The target is a type II toxin-antitoxin system YafQ family toxin from Lacticaseibacillus.

Target sequence: MLRINPFKIFVRDYKRCQKKHWTIDELDYVIQLIQEDCHEEELIKKYDDHQLQGKKWDHARDLHVVGGKSGDWLLIYQIIRPQNRVDLLRTGTHDELFGKK

Starting minibinder sequence: MEEEEDIEELFEEFLNAFIEVKEKEKERLSKEEKEKFDRKERREQIRFIIDLAAVQDDLEDPEFREKFRKLAKENPEEFVKEFEKEVKKKLQ

Modelled complex:
Amino acid sequence: MLRINPFKIFVRDYKRCQKKHWTIDELDYVIQLIQEDCHEEELIKKYDDHQLQGKKWDHARDLHVVGGKSGDWLLIYQIIRPQNRVDLLRTGTHDELFGKK
Amino acid sequence: MEEEEDIEELFEEFLNAFIEVKEKEKERLSKEEKEKFDRKERREQIRFIIDLAAVQDDLEDPEFREKFRKLAKENPEEFVKEFEKEVKKKLQ
Repeated sequence: MLRINPFKIFVRDYKRCQKKHWTIDELDYVIQLIQEDCHEEELIKKYDDHQLQGKKWDHARDLHVVGGKSGDWLLIYQIIRPQNRVDLLRTGTHDELFGKK
Repeated sequence: MEEEEDIEELFEEFLNAFIEVKEKEKERLSKEEKEKFDRKERREQIRFIIDLAAVQDDLEDPEFREKFRKLAKENPEEFVKEFEKEVKKKLQ
């Protein structure tokens, strides 16, 4: 099982999702699937898990917590395999994470 | 002798205390209820790890750290109650 390393900014994002009354249990479940490191097919098919594009993203991945390809609730994470670790980077809407500001 | 403050070791101690409390809650359940409980507990462990990250800076204070380390070893149920109070303050 991978060690979970939440970034401080992810913790802030997570709290914001809780305050918006989003289904945080689904986010916790998806993180569990990532931690177990044996659910790649489910992550891809149900959650639209894929490699995030961009020069600044060191093999970060993007998935949709609800709604599949049509969903707007993202989880951004990365797996650091030499250290058996998953870093939780960001979560929230596309605009919250990638908006102009 | 080298004295080392290993945050990963501290987090593991706290997580183990949390798991101990949850496993005691599980003991009275039927087989079907235990399977549902296990799925929920795994999600609760994820949330607890996120809560640990939320108070990581507070754990640099030796008095705060040693209070909770002692609670985790000696009274895991009280540890969980007191820890949840501190997390609530941080997330409010």

All structures and outcomes here are computed predictions, not laboratory measurements.

The first variant carries Glu8→Leu + Leu91→Met, and the modelled interaction gets stronger. Binder position 8 trades a salt bridge with target Arg3 for packing against target Arg3, Asn5 and Arg85, while binder Glu12 takes over the salt bridge. Met91 rests on target Lys15 as the leucine does, and binder Lys90 gains a backbone hydrogen bond to that lysine. Either substitution could be responsible, and both enter the template, the best design so far.

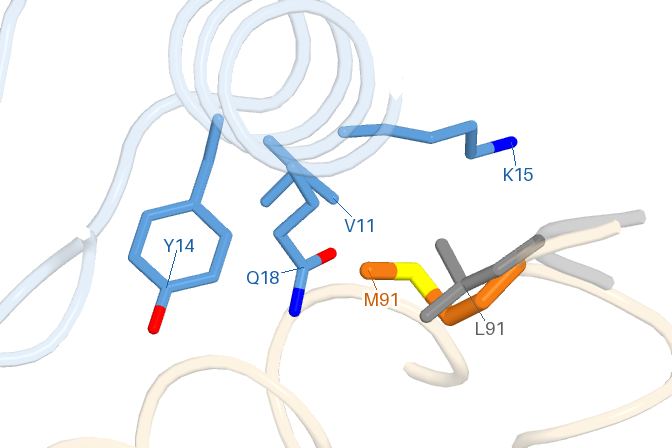
Leu91→Met near target Val11, Tyr14, Lys15 and Gln18, with the old side chain gray, the new one orange and target residues blue. Here and below, any dashes link polar atoms that lie close in one sampled model; the description keeps to bonds found in a majority of the models.

With Glu9→Lys + Arg47→Met, the modelled interaction becomes much weaker. Binder Arg47 forms salt bridges with target Asp25 and Asp28 and a hydrogen bond to target Tyr14. Uncharged methionine makes none of these, a likely source of the decline. Position 9 also loses its faint contact with target Arg3, and binder Glu12 loses its salt bridge there.

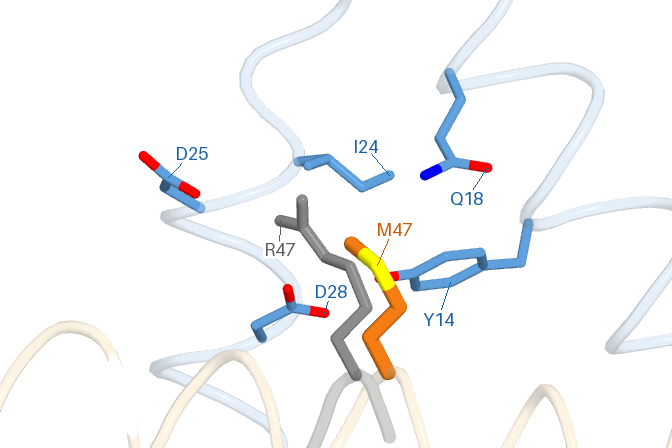
Arg47→Met near target Tyr14, Asp25 and Asp28.

Arg42→Tyr + Ile46→Leu + Ile50→Val greatly weakens the modelled interaction. Tyr42 gains a hydrogen bond to target Gln35 but gives up the template's salt bridge with target Glu36. Leu46 exchanges target Gln32 for Ile4, and the shorter Val50 keeps target Tyr14 but no longer reaches Phe10. Lost charge pairing and lost aromatic contact may both contribute.

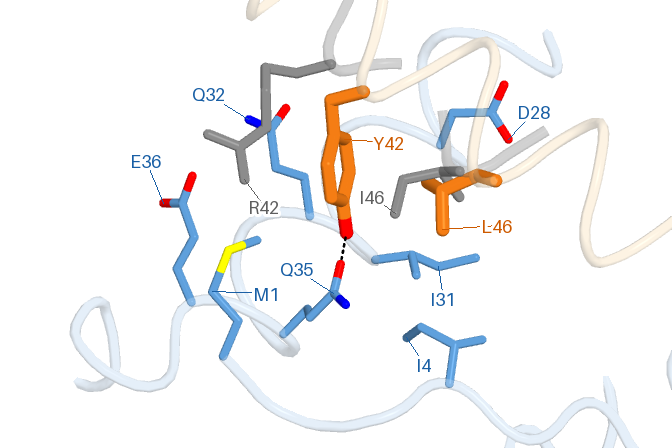
Arg42→Tyr and Ile46→Leu near target Ile4, Gln32, Gln35 and Glu36.

Arg47→Tyr alone gives a weaker modelled interaction. The ring lies against target Tyr14 and Ile24, and the residue hydrogen-bonds to target Asp25, but both salt bridges disappear. Together with the methionine result, this suggests that the target's two aspartates prefer a positively charged partner.

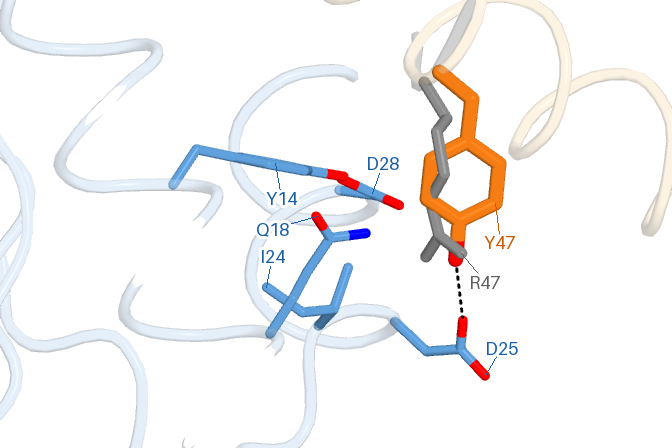
Arg47→Tyr near target Tyr14, Ile24, Asp25 and Asp28.

After Asp6→Glu, the modelled interaction is weaker. The side chain grows by one methylene and keeps its charge. Neither version touches the target consistently, so the contacts do not explain the result.

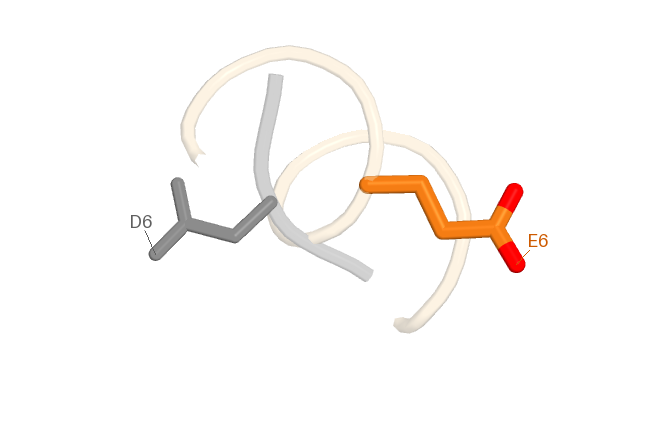
Asp6→Glu, with no target residue close enough to draw.

Glu9→Asp + Glu12→Ser + Ile49→Ala weakens the modelled interaction. The salt bridge to target Arg3 passes from binder position 12 to Asp9, while Ser12 only grazes the arginine. Ala49 retains target Ile4 but loses Pro6. Since the charge pair is replaced, the missing hydrophobic contact is a plausible cause, though it is not tested alone.

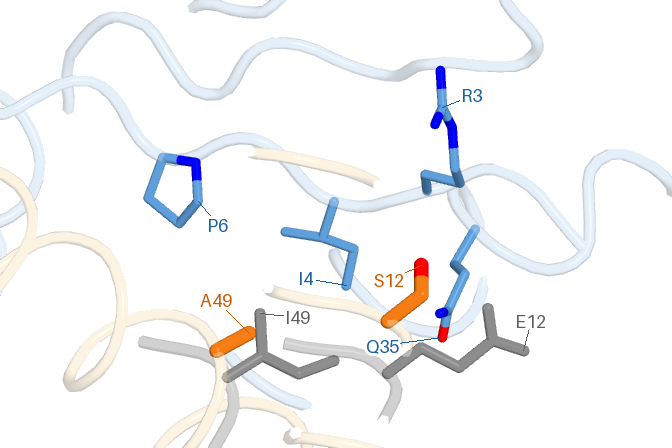
Ile49→Ala and Glu12→Ser near target Arg3, Ile4 and Pro6.

For Glu9→Phe + Ile49→Leu, the modelled interaction is far weaker. Phe9 finds no stable partner on the target, Leu49 loses target Pro6, and binder Ile46 loses target Gln32. Leucine matches isoleucine in size but branches differently, so shape may matter at position 49 as well as hydrophobicity.

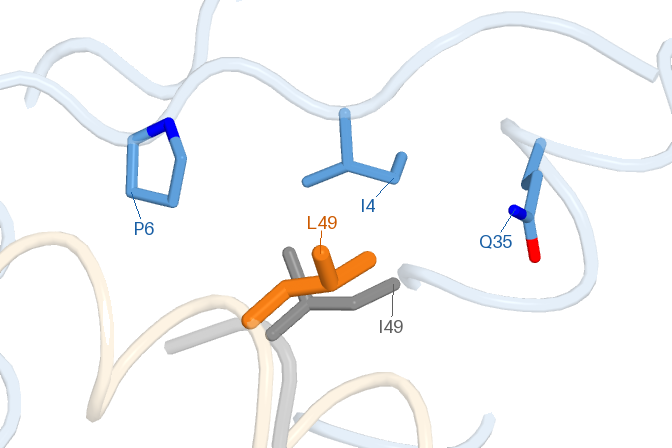
Ile49→Leu near target Ile4, Pro6 and Gln35.

The variant Leu8→Ala + Glu12→Tyr + Arg43→Lys has a weaker modelled interaction. Lys43 preserves the arginine's packing against target Asp28 and Tyr29. Binder positions 8 and 12, however, both disengage, which points to lost packing and charge pairing around target Arg3 as the likelier cost.

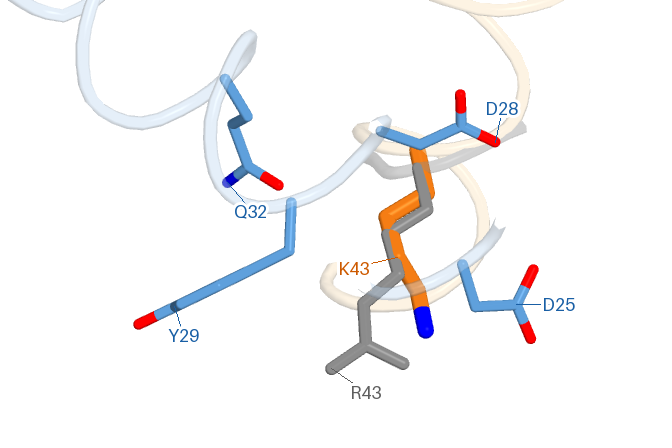
Arg43→Lys near target Asp28 and Tyr29.

Combining Arg43→His + Ile46→Leu + Ala54→Gly makes the modelled interaction weaker. His43 hydrogen-bonds to target Asp28 but leaves Tyr29, and Leu46 again lacks contact with target Gln32. Gly54 brushes target Val11 just as alanine does, although glycine may make the binder's second helix less stable. These effects cannot be separated.

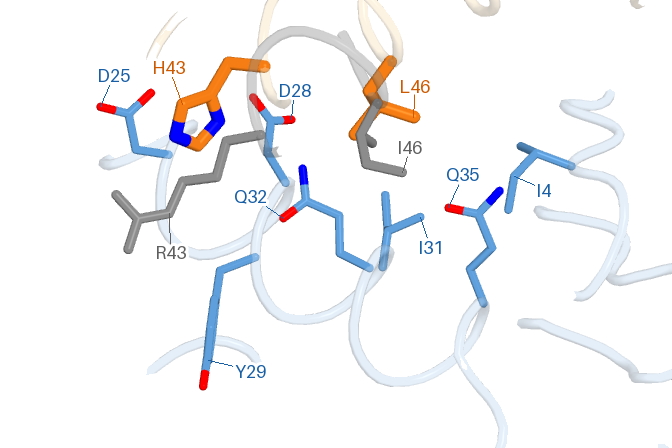
Ile46→Leu and Arg43→His near target Asp28, Tyr29, Ile31 and Gln32.

Asp57→Arg leaves the modelled interaction much weaker. The aspartate, on the binder's second helix, forms a salt bridge with target Lys8, whereas arginine makes no lasting target contact. Reversing the charge probably turns attraction into repulsion. Binder Lys90 also loses its hydrogen bond to target Lys15.

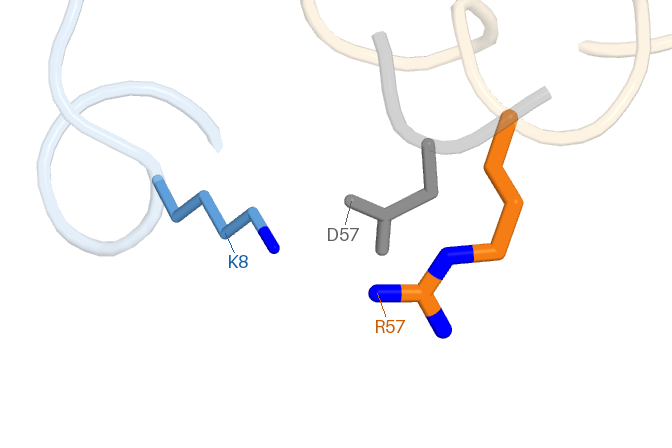
Asp57→Arg near target Lys8.

Ile46→Val strengthens the modelled interaction. Valine keeps the contacts with target Asp28, Ile31 and Gln32, and neighbouring binder Arg47 gains packing against that aspartate. Unlike leucine, valine shares isoleucine's branch at the beta carbon, so it may preserve the fit while letting the helix settle more comfortably. Val46 joins the template.

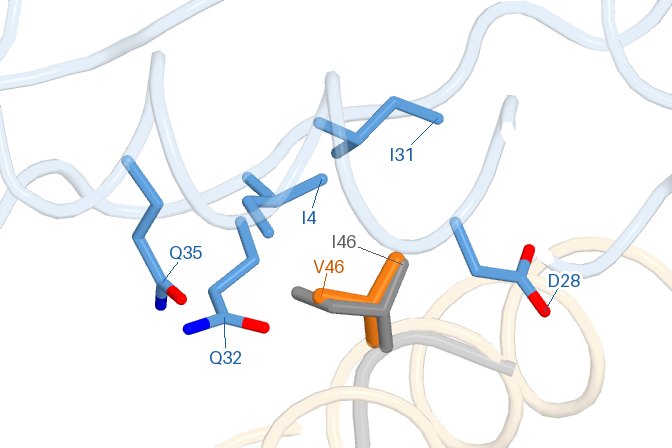
Ile46→Val near target Asp28, Ile31 and Gln32.

On this template, Leu8→Met + Arg42→Lys + Gln92→Phe produces a weaker modelled interaction. Met8 loses the packing against target Arg3 and Asn5. Lys42 keeps target Gln32 but, in this variant, lacks the salt bridge to Glu36. At the binder's C terminus, Phe92 loses a backbone hydrogen bond to target Lys19. Any of these losses could contribute.

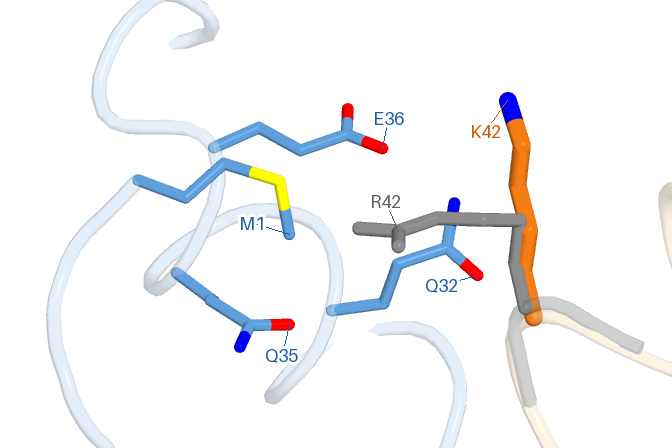
Arg42→Lys near target Gln32 and Glu36.

With Ala53→Gln + Val55→Ile, the modelled interaction weakens sharply. Gln53 keeps alanine's contact with target Pro6 and extends to Val11, while binder position 55 has no consistent target contact in either form. These contacts offer no clear reason for so large a drop.

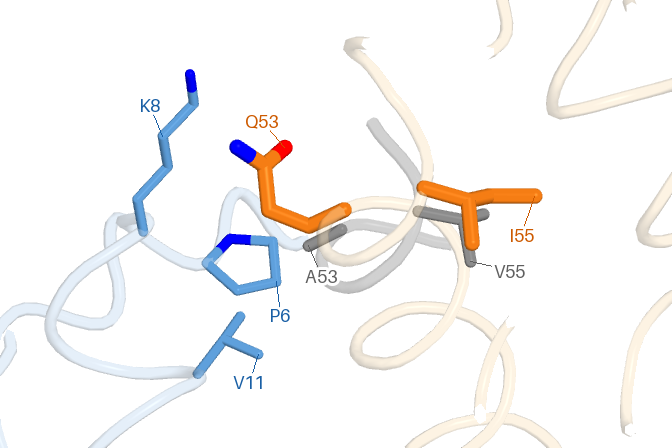
Ala53→Gln and Val55→Ile, with target Pro6, Lys8 and Val11.

Glu41→Met + Ala53→Gln yields a weaker modelled interaction. Gln53 again meets target Pro6 and Val11, and binder position 41 stays off the interface. The decline is unexplained, but the glutamine's extra packing is evidently not enough to improve either pairing.

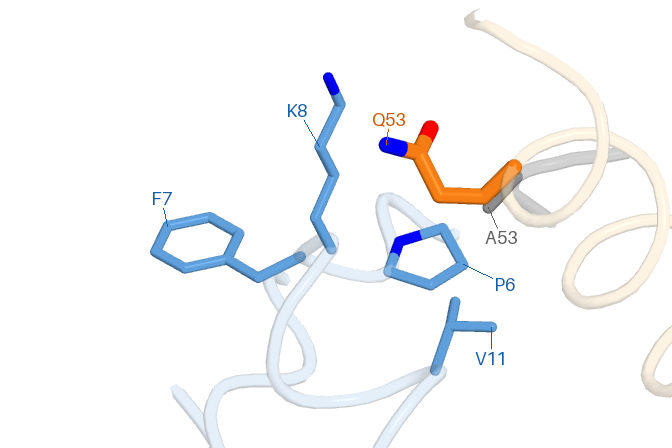
Ala53→Gln near target Pro6, Phe7, Lys8 and Val11.

Arg42→Lys + Ile50→Thr + Ala53→Gly weakens the modelled interaction. Lys42 lacks the salt bridge to target Glu36, the smaller, polar Thr50 loses target Phe10, and Gly53 only skims target Pro6 and Val11. Binder Phe11 gains contact with that proline, apparently without compensating.

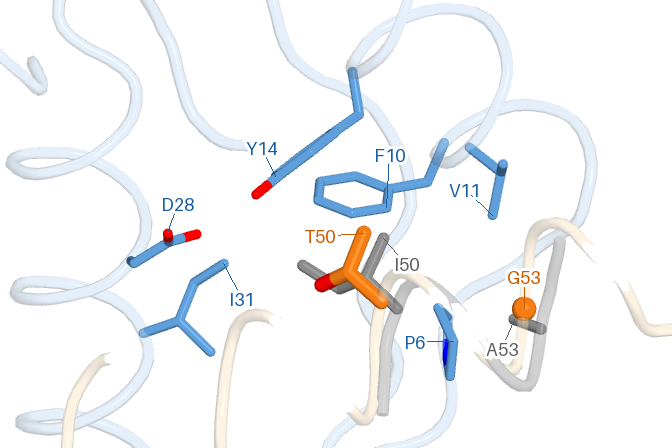
Ile50→Thr and Ala53→Gly near target Pro6, Phe10, Val11 and Tyr14.

For Arg42→Lys + Asp51→Tyr + Ala53→Gln, the modelled interaction is stronger. Where Asp51 has no regular partner on the target, the longer Tyr51 hydrogen-bonds to target Gln18. Gln53 now adds a hydrogen bond to the backbone of target Pro6, Lys42 retains the salt bridge with target Glu36, and binder Val46 gains contact with target Ile4. Lys42 and Gln53 have each appeared in variants with a weaker modelled interaction, so Tyr51 is a tempting explanation, but the gain may depend on the combination. All three pass into the template.

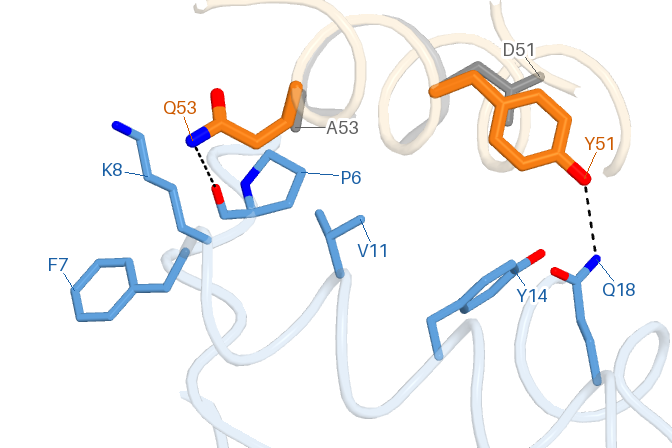
Ala53→Gln and Asp51→Tyr near target Pro6, Val11, Tyr14 and Gln18.

Glu44→Asp + Lys70→Arg leaves the modelled interaction essentially unchanged. Both substitutions conserve charge at binder positions that do not engage the target, and neither is kept.

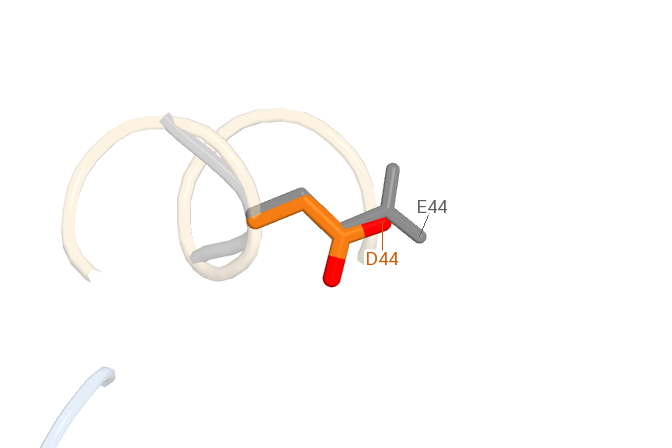
Glu44→Asp, with no target residue close enough to draw.

After Glu3→Ser + Phe48→Ala, the modelled interaction gets weaker. Neither binder position holds a target contact before or after, so the interface gives no explanation. Removing the aromatic ring might disturb the binder's own packing.

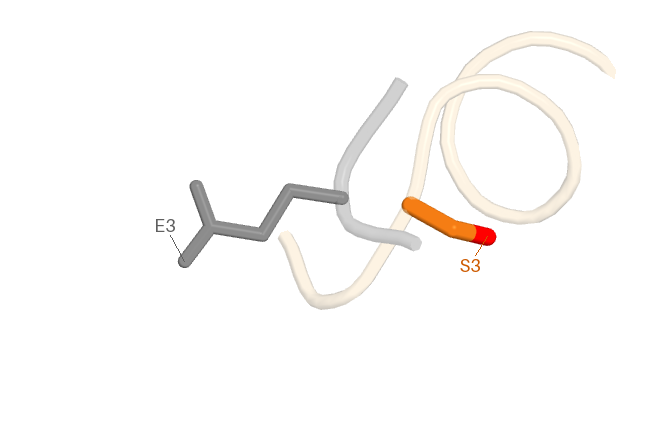
Glu3→Ser, with no target residue close enough to draw.

The best design carries Glu8→Leu + Arg42→Lys + Ile46→Val + Asp51→Tyr + Ala53→Gln + Leu91→Met. Its modelled interaction is much stronger than the starting design's, and its interface is predicted with confidence.

Final sequence: MEEEEDILELFEEFLNAFIEVKEKEKERLSKEEKEKFDRKEKREQVRFIIYLQAVQDDLEDPEFREKFRKLAKENPEEFVKEFEKEVKKKMQ

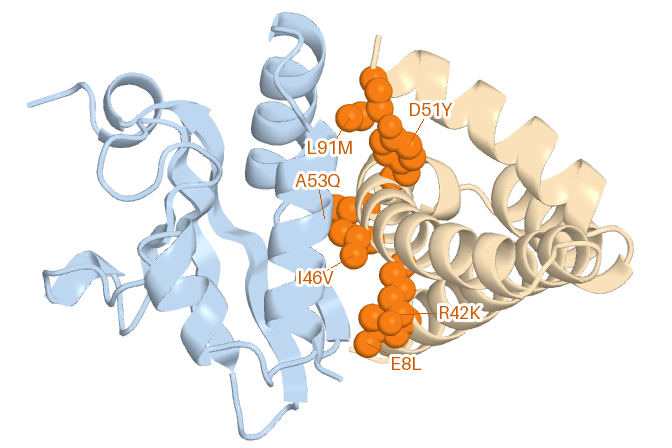
The final complex, with the target pale blue, the binder pale orange and side chains that differ from the start as orange spheres.

The predictions favor an interface carried by the binder's second helix, with hydrophobic residues of particular shapes: Val46 against target Ile4 and Ile31, Ile49 against target Ile4 and Pro6, and Ile50 against target Phe10 and Tyr14. Around these they favor complementary charges, with Arg47 for target Asp25 and Asp28, Asp57 for target Lys8, and a basic residue at 42 for target Glu36. Binder Tyr51 and Gln53 add hydrogen bonds, though they are favored only as a set with Lys42. Beyond this helix, binder Leu8 covers target Arg3, while binder Lys90 and Met91 meet target Lys15.

The predictions argue against removing the charge at binder position 47 or reversing it at 57. Less certainly, because the substitutions come in groups, they also disfavor leucine at 46 or 49, smaller residues at 49 or 50, and withdrawing from target Arg3.